Editing an antibody Fv against Shigella InsA

The target is the insertion element iso-IS1N protein InsA from Shigella dysenteriae.

Target sequence, whose residues carry no prefix: MASVNIHCPRCQSAQVYRHGQNPKGHDRFRCRDCHRVFQLTYTYEARKPGIKELITEMAFNGAGVRDTARTLKIGINTVIRTLKNSRQSE

Starting Fv, with heavy (H:) and light (L:) chains each numbered sequentially: VH: EVQLVQSGAEVKKPGASVKVSCKASGYTFTGHVMHWVRQAPGQGLEWIGGINPGNGRAFYRRKFQGRVTMTADTSTSTVYMELSSLRSEDTAVYYCAREDYDPQAFDYWGQGTLVTVSS VL: DVQVTQSPSSLSASVGDRVTITCRSSESIDDDDGYMLRSWYLHKPGKAPQLLIYEASNRASGVPDRFSGSGSGTDFTLTISSLQPEDFATYYCQQEYDGTETFGQGTKVEIK

Folding the sequences together gives this model.
């Protein structure tokens, strides 16, 4: 059992274990009680109002993509897309 | 080989309950989650929930929580779905569907059970 | 809850036609397509649904090569490269997101 409070999104069981990675290297987990394979979701944090502005602000202050994602608790691809889309909108 | 055989059609009045059965054969019953999906007349498919027969752990779509109960009887390899406080909107064909262990998709389906709720 | 919107709702086609059906999810975690489990089913009146595609692009056992699935992000598609007489049916996409299974509204493929 990990020290992190991870629960199965389908059945809410805490009986989960690490189960490989997706092709992009993100950890997957499997529920022992309902067998669902899942990834930890950052969807809530990535959808908070103002997140795009925070990503941009951190980039202007010299933060790297990985550090930005870790600090804001969002996916690295969300950071990359946000910065790419901001540049294209200019 | 893999077969899911459901109980027969039911006619119910609003406010009643219905219990539909799904008998499985041709595989290790406790090794696969069983789901329930319904289709109202002229509508698409709607997922209701599922159960792991190996430990009895059930999980339901929020819309149905409080009205649905799923159980499994390993001695007869049968899953049950009971839906209470029936409304006319609950008229539908109810399917059981097996979830494959890996990959997790609904690979075998029962023949369907028509439940009619009429006043 | 996540919505999955399927288009078109119906189409008329002839044997041999190429058919494409699209589903769009109202929610995306990110561009991590490997997180969202996506499937396609074929359904004929009076019969049980039949699995065609699992994990977005893999054909189920016994499913002909003319069926293919693809897609990333919020959009995913089923393509039938050359429609056959047995392919006239209603098709449903399915997605799992945050523990909930959601089906598209269906696409009825009819003979012209």
């Amino acid at each position: 059992m990990a020290s992190v409070n991870i629960h199965c999104p389908r059945c809410q069981s805490a009986q989960v274990y690490r189960h490989g990675q997706n092709p992009k290297g993100h950890d997957r987990f499997r529920c022992r009680d309902c067998h669902r394979v899942f990834q930890l979701t950052y969807t809530y944090e990535a959808r908070k109002p103002g997140i795009k502005e925070l990503i941009t602000e951190m980039a202007f202050n010299g933060a790297g993509v990985r550090d930005t994602a870790r600090t804001l608790k969002i996916g690295i691809n969300t950071v990359i897309r946000t910065l790419k889309n901001s540049r294209q909108s200019e | 080989e893999v077969q899911l055989v459901q109980s027969g059609a039911e006619v119910k009045k609003p406010g009643a309950s219905v219990k539909v059965s799904c008998k499985a054969s041709g595989y290790t019953f406790t090794g696969h989650v069983m789901h329930w999906v319904r289709q109202a007349p002229g509508q698409g498919l709607e997922w209701i929930g599922g159960i792991n027969p190996g430990n009895g752990r059930a999980f339901y779509r929020r819309k149905f929580q409080g009205r649905v109960t799923m159980t499994a009887d390993t001695s007869t390899s049968t899953v049950y779905m009971e839906l209470s406080s029936l409304r006319s909107e609950d008229t539908a064909v109810y399917y059981c569907a097996r979830e494959d262990y890996d990959p997790q998709a609904f690979d075998y389906w029962g023949q369907g059970t028509l439940v009619t709720v009429s006043s | 809850d996540v919505q999955v919107t399927q288009s078109p709702s119906s189409l008329s086609a002839s044997v041999g036609d190429r058919v494409t059906i699209t589903c769009r999810s109202s929610e995306s975690i990110d561009d991590d397509d490997g997180y969202m489990l996506r499937s396609w089913y074929l359904h004929k009146p009076g019969k049980a649904p039949q699995l065609l595609i699992y994990e977005a692009s893999n054909r189920a056992s016994g499913v002909p090569d003319r069926f293919s699935g693809s897609g990333s992000g919020t959009d995913f598609t089923l393509t039938i490269s050359s429609l056959q007489p047995e392919d006239f049916a209603t098709y449903y996409c399915q997605q799992e997101y945050d523990g909930t299974e959601t089906f598209g509204q269906g696409t009825k493929v009819e003979i012209k």

Every structure and binding outcome here comes from computation, and none from experiment.

The first mutant carries H:N52→T in CDR-H2, where the asparagine hydrogen-bonds to the backbone of target D33. Compared with the starting design, the edit is predicted to be deleterious. The complex cannot be placed reliably, so the threonine's contacts are unknown, but its shorter, branched side chain may fail to reach that backbone. The starting design remains the current lead.

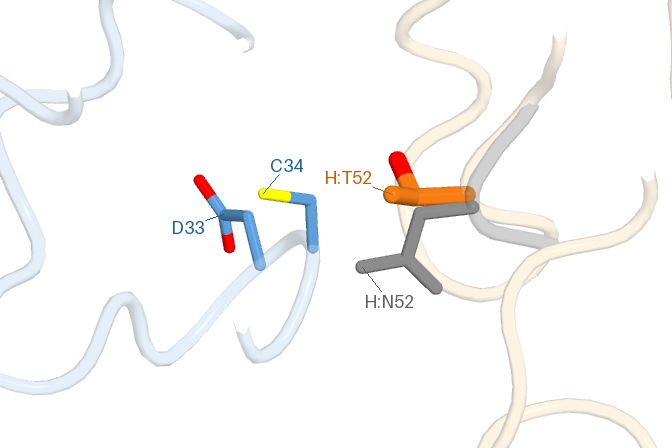
H:N52→T near target D33 and C34, with the old binder overlaid on the new pose, the old side chain gray, the new one orange and the target residues blue. Throughout, dashed lines are the polar contacts of just the one model drawn; some don't hold up in repeat predictions, and the text doesn't count them.

In CDR-H3, H:Q104→K replaces a glutamine that hydrogen-bonds to the backbone of target H35 and V37, and also bonds to and rests against R36. This is predicted to be strongly deleterious, and no dependable binding geometry emerges. Lysine probably suffers from bringing a positive charge next to R36, and its side chain cannot accept a hydrogen bond.

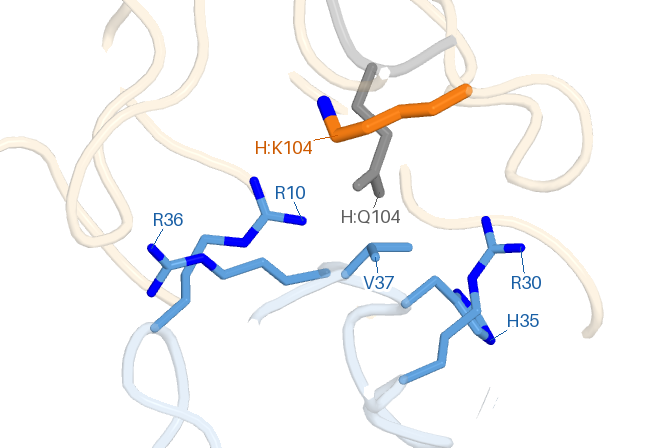
H:Q104→K with target R10, R30, H35, R36 and V37.

L:G34→D adds a side chain in CDR-L1, at a glycine with no lasting target contact. The edit is predicted to be beneficial, and the mutant becomes the current lead. The aspartate lies against target K24 and forms a salt bridge with it, while L:D32 loses its hydrogen bond to H26. The new charge pair appears to outweigh that loss.

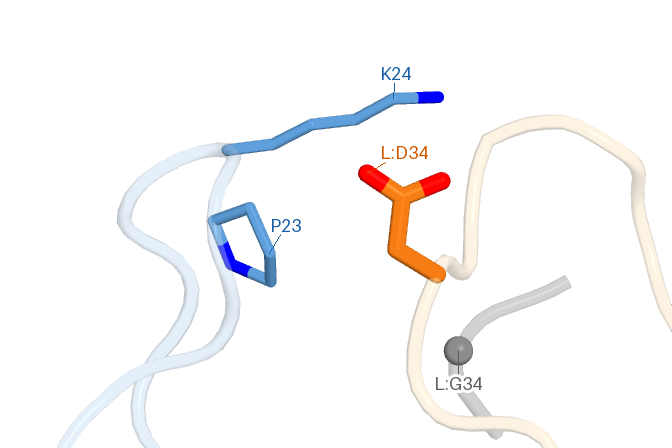
L:G34→D near target P23 and K24, with the old binder overlaid on the new pose.

H:Q104→E returns to the glutamine that bonds along target H35, R36 and V37. This substitution is predicted to be neutral and is not kept. Glutamate forms salt bridges with R30 and R36, sits against R36 and V37, and retains the backbone bond to V37 but not to H35. Other contacts appear elsewhere, while L:Y35 leaves Q39. The nearby arginines seem to accommodate an acid far more readily than lysine, though added salt bridges need not yield a net gain.

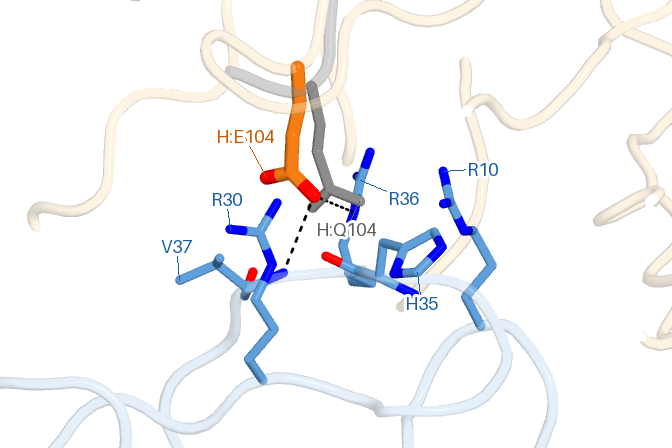
H:Q104→E with target R10, R30, H35, R36 and V37.

With H:N52→L, the amide that bonds to the backbone of target D33 gives way to a hydrophobic group of similar size. The change is predicted to be deleterious. Leucine settles against C34 and H35, and the binder shifts. New backbone hydrogen bonds form, but H:R57 loses its bond to C11, H:Y101 a bond to R30, and H:E99 its salt bridge to R36. Taken with the threonine result, this suggests that asparagine's reach and polarity together help position the binder.

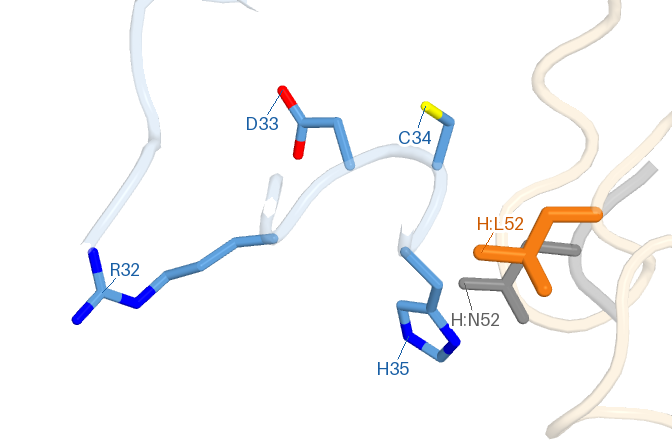
H:N52→L with target R32, D33, C34 and H35.

H:Q104→M puts methionine in place of the glutamine that engages target R36 and the backbone on either side. It is predicted to be deleterious, and the model of the complex is too uncertain to give contacts. Methionine has about the same length but hydrogen-bonds poorly. Across lysine, glutamate and methionine, the likely requirement is a good hydrogen-bond acceptor without positive charge.

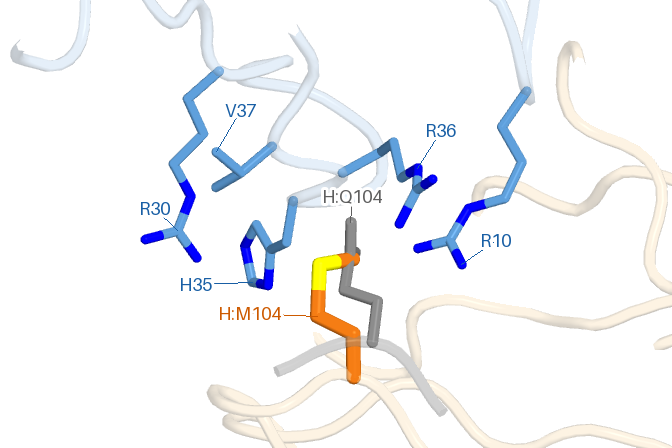
H:Q104→M with target R10, R30, H35, R36 and V37.

Also in CDR-H3, H:Y101→T removes a ring that lies against target R30 and H35, from a residue that bonds to R30 through both backbone and side chain. The edit is predicted to be neutral, so the current lead stands. Threonine makes no persistent contact, and the binder moves. H:N52 gains a hydrogen bond to H35 and L:S28 to N77, while the salt bridges from H:E99 to R36 and L:E101 to R10 break. The rearrangement may compensate for the missing ring.

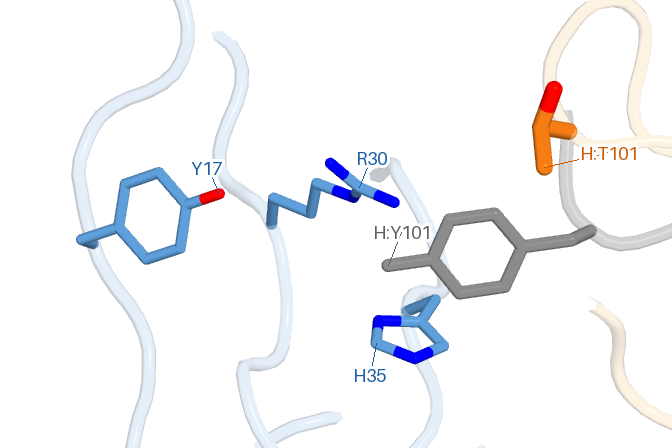
H:Y101→T with target Y17, R30 and H35.

L:D30→S takes the charge from a CDR-L1 residue that only grazes target Y42. The effect is predicted to be neutral, and the aspartate stays. Serine just brushes T43. Elsewhere, gains such as a salt bridge from H:D102 to R28 accompany losses such as the bond from H:R57 to C11. Neither side chain seems close enough to the target to matter much.

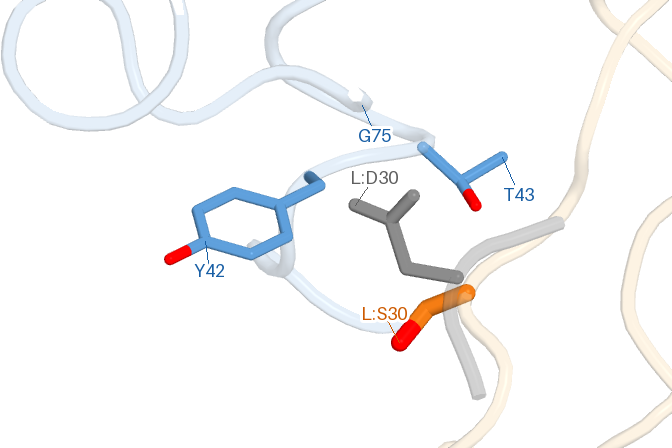
L:D30→S with target Y42, T43 and G75.

H:F59→Y adds a hydroxyl to the CDR-H2 ring that nestles against target R10, C11 and C34. The addition is predicted to be strongly deleterious. With no trustworthy structure for the mutant, the reason must be inferred from the current lead: the ring may fit so closely against the cysteines that a hydroxyl finds neither room nor a partner.

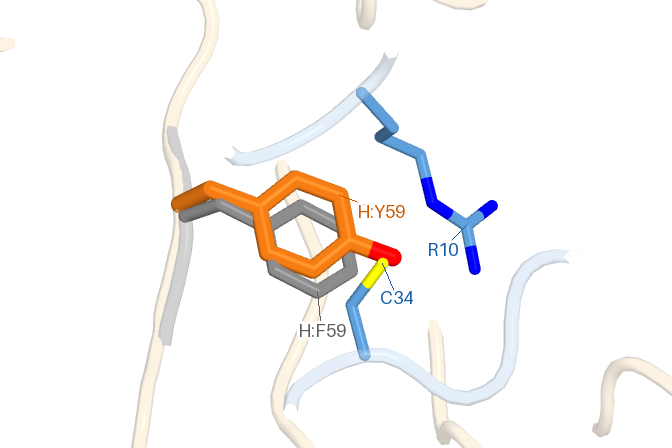
H:F59→Y near target R10 and C34, with the old binder overlaid on the new pose.

In CDR-L1, L:Y35→M swaps a ring resting on target Q39 for a flexible chain. This is predicted to be neutral and is not carried forward. Methionine spreads over R28, V37, F38 and Q39, and its neighbors L:D32 and L:D33 reach Y42 and T41, respectively. The contacts do not explain why this broader coverage brings no gain.

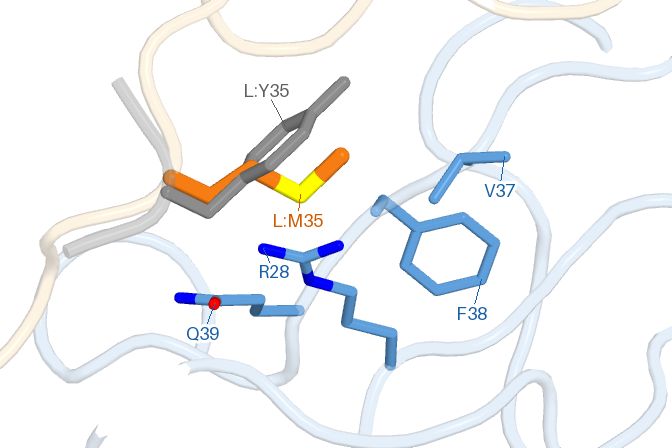
L:Y35→M with target R28, V37, F38 and Q39.

H:V33→I lengthens a CDR-H1 side chain that is only just within reach of target R10, C34 and H35. The edit is predicted to be slightly beneficial and joins L:G34→D in the current lead. Isoleucine makes firmer contact with C34, and L:D32 comes to rest on H26. The extra carbon plausibly fills a small gap while preserving valine's branched, nonpolar character.

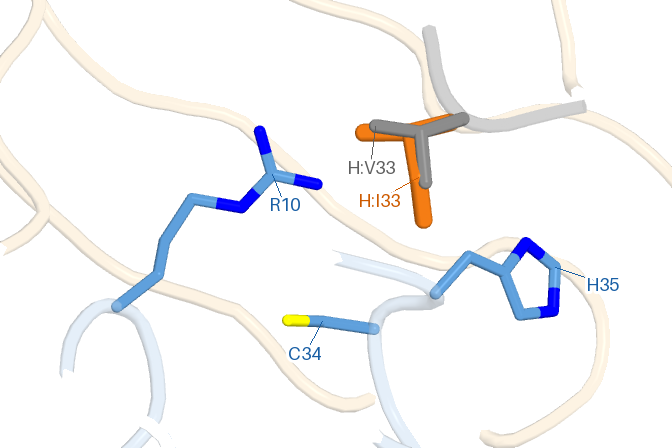
H:V33→I with target R10, C34 and H35.

L:E96→D shortens a CDR-L3 acid that touches target R36 without forming a salt bridge. Against the current lead it is predicted to be neutral, and it is set aside. Aspartate does form that bridge, and L:Y97 gains contacts with T43 and R47, but H:E99 loses its own bridge to R36. The arginine may simply be trading partners.

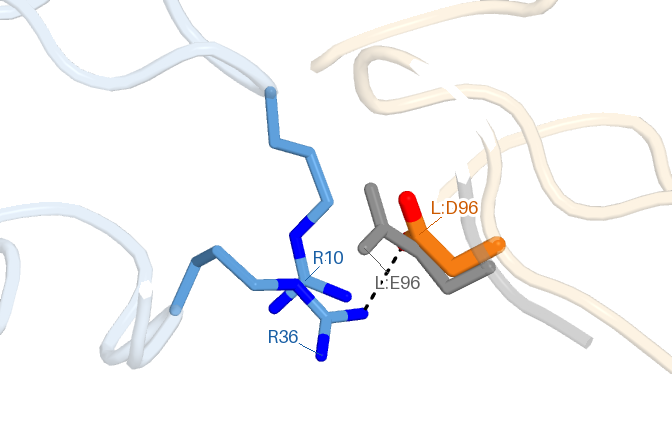
L:E96→D with target R10 and R36.

H:P103→Y replaces a CDR-H3 proline that has no consistent contact with the target. The substitution is predicted to be beneficial, making this mutant the current lead. Tyrosine makes no consistent contact either, so the effect appears indirect. Its neighbor H:Q104 now leans on V37 instead of R36 and loses its backbone bond to H35. Meanwhile H:I33 reaches H35, L:E96 forms a salt bridge with R36, and H:N55 releases the backbone of D33. Removing proline's constraint may let the loop settle differently, but these mixed changes do not establish a cause.

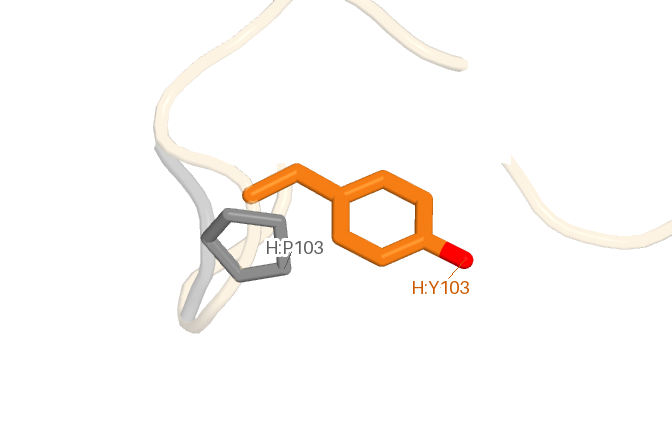
H:P103→Y, with the old binder overlaid on the new pose and no target residue near enough to draw.

On this background, L:E96→D shortens a glutamate that now has a salt bridge to target R36. The edit is predicted to be slightly beneficial and enters the current lead. Aspartate keeps the bridge and also fits against the arginine, this time at no cost to H:E99. The altered CDR-H3 may allow the acids to share R36. The difference is small, but it suggests that an edit's value can depend on the edits already present.

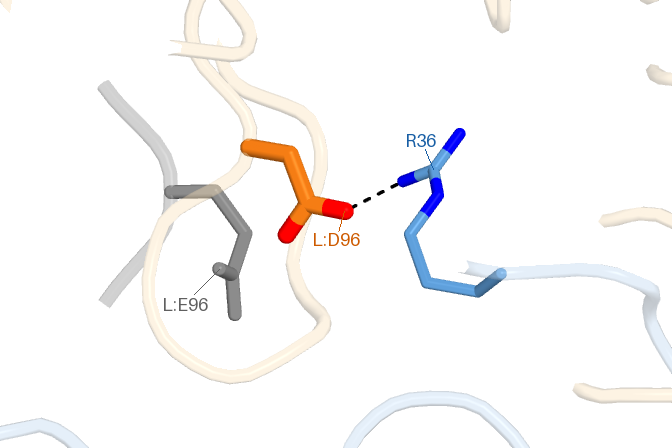
L:E96→D with target R36.

L:E101→W places a large aromatic group in CDR-L3, where glutamate forms salt bridges with target R10 and R36. The change is predicted to be deleterious and is dropped. Tryptophan lies against R10 but cannot replace the charge pairing, and R36 also loses its bridge to H:E99 and its hydrogen bond to H:Q104. Lost charge and added bulk probably unsettle the whole network around that arginine.

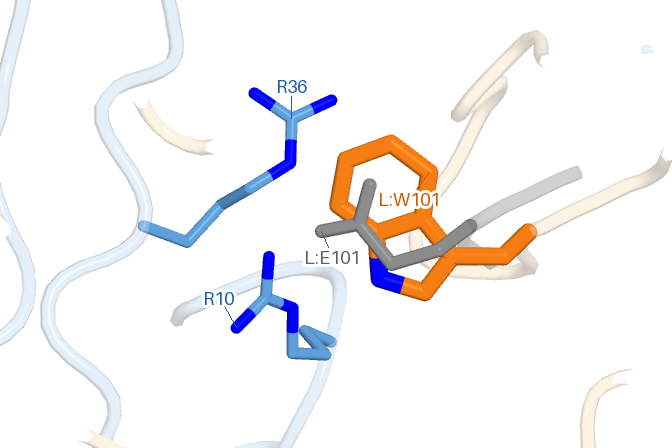
L:E101→W with target R10 and R36.

The best design overall carries H:V33→I/H:P103→Y/L:G34→D/L:E96→D. Together these edits are predicted to be strongly beneficial relative to the start, and the interface is modelled with moderate confidence.

Final sequence: VH: EVQLVQSGAEVKKPGASVKVSCKASGYTFTGHIMHWVRQAPGQGLEWIGGINPGNGRAFYRRKFQGRVTMTADTSTSTVYMELSSLRSEDTAVYYCAREDYDYQAFDYWGQGTLVTVSS VL: DVQVTQSPSSLSASVGDRVTITCRSSESIDDDDDYMLRSWYLHKPGKAPQLLIYEASNRASGVPDRFSGSGSGTDFTLTISSLQPEDFATYYCQQDYDGTETFGQGTKVEIK

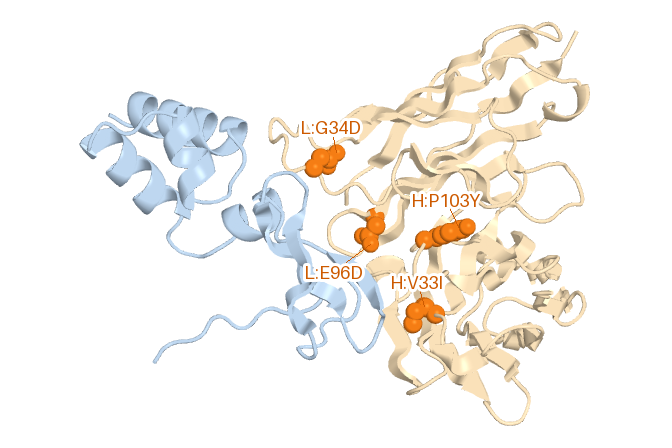
The final complex, with the target pale blue, the binder pale orange and the side chains that differ from the start as orange spheres.

The predictions favor a binder that meets this target's basic residues with acids. At the center, H:E99 and L:E101 pair with R10 and R36, and L:D96 joins them at R36, with a slight edge over glutamate once H:Y103 is present. Farther out, L:D32 pairs with K24 and L:D98 with R47. Aspartate is also favored over glycine at L:34, although its bridge to K24 is not among the final model's contacts.

Around target C11 and C34, the predictions favor closely fitted nonpolar side chains: phenylalanine at H:59 and, modestly, isoleucine at H:33. Target D33 takes polar partners, with H:N52 bonding to its backbone, H:N55 to its side chain and H:R57 supplying the opposite charge. At H:104, glutamine or glutamate can engage both R36 and the backbone of V37. Next to it, tyrosine is preferred to proline despite having no steady target contact.

The changes to avoid, by these predictions, are a positive or nonpolar side chain at H:104, a hydroxyl on the H:59 ring, threonine or leucine at H:52, and a bulky aromatic in place of the acid at L:101. Positions H:101, L:30 and L:35 tolerate the replacements tried but gain nothing from them.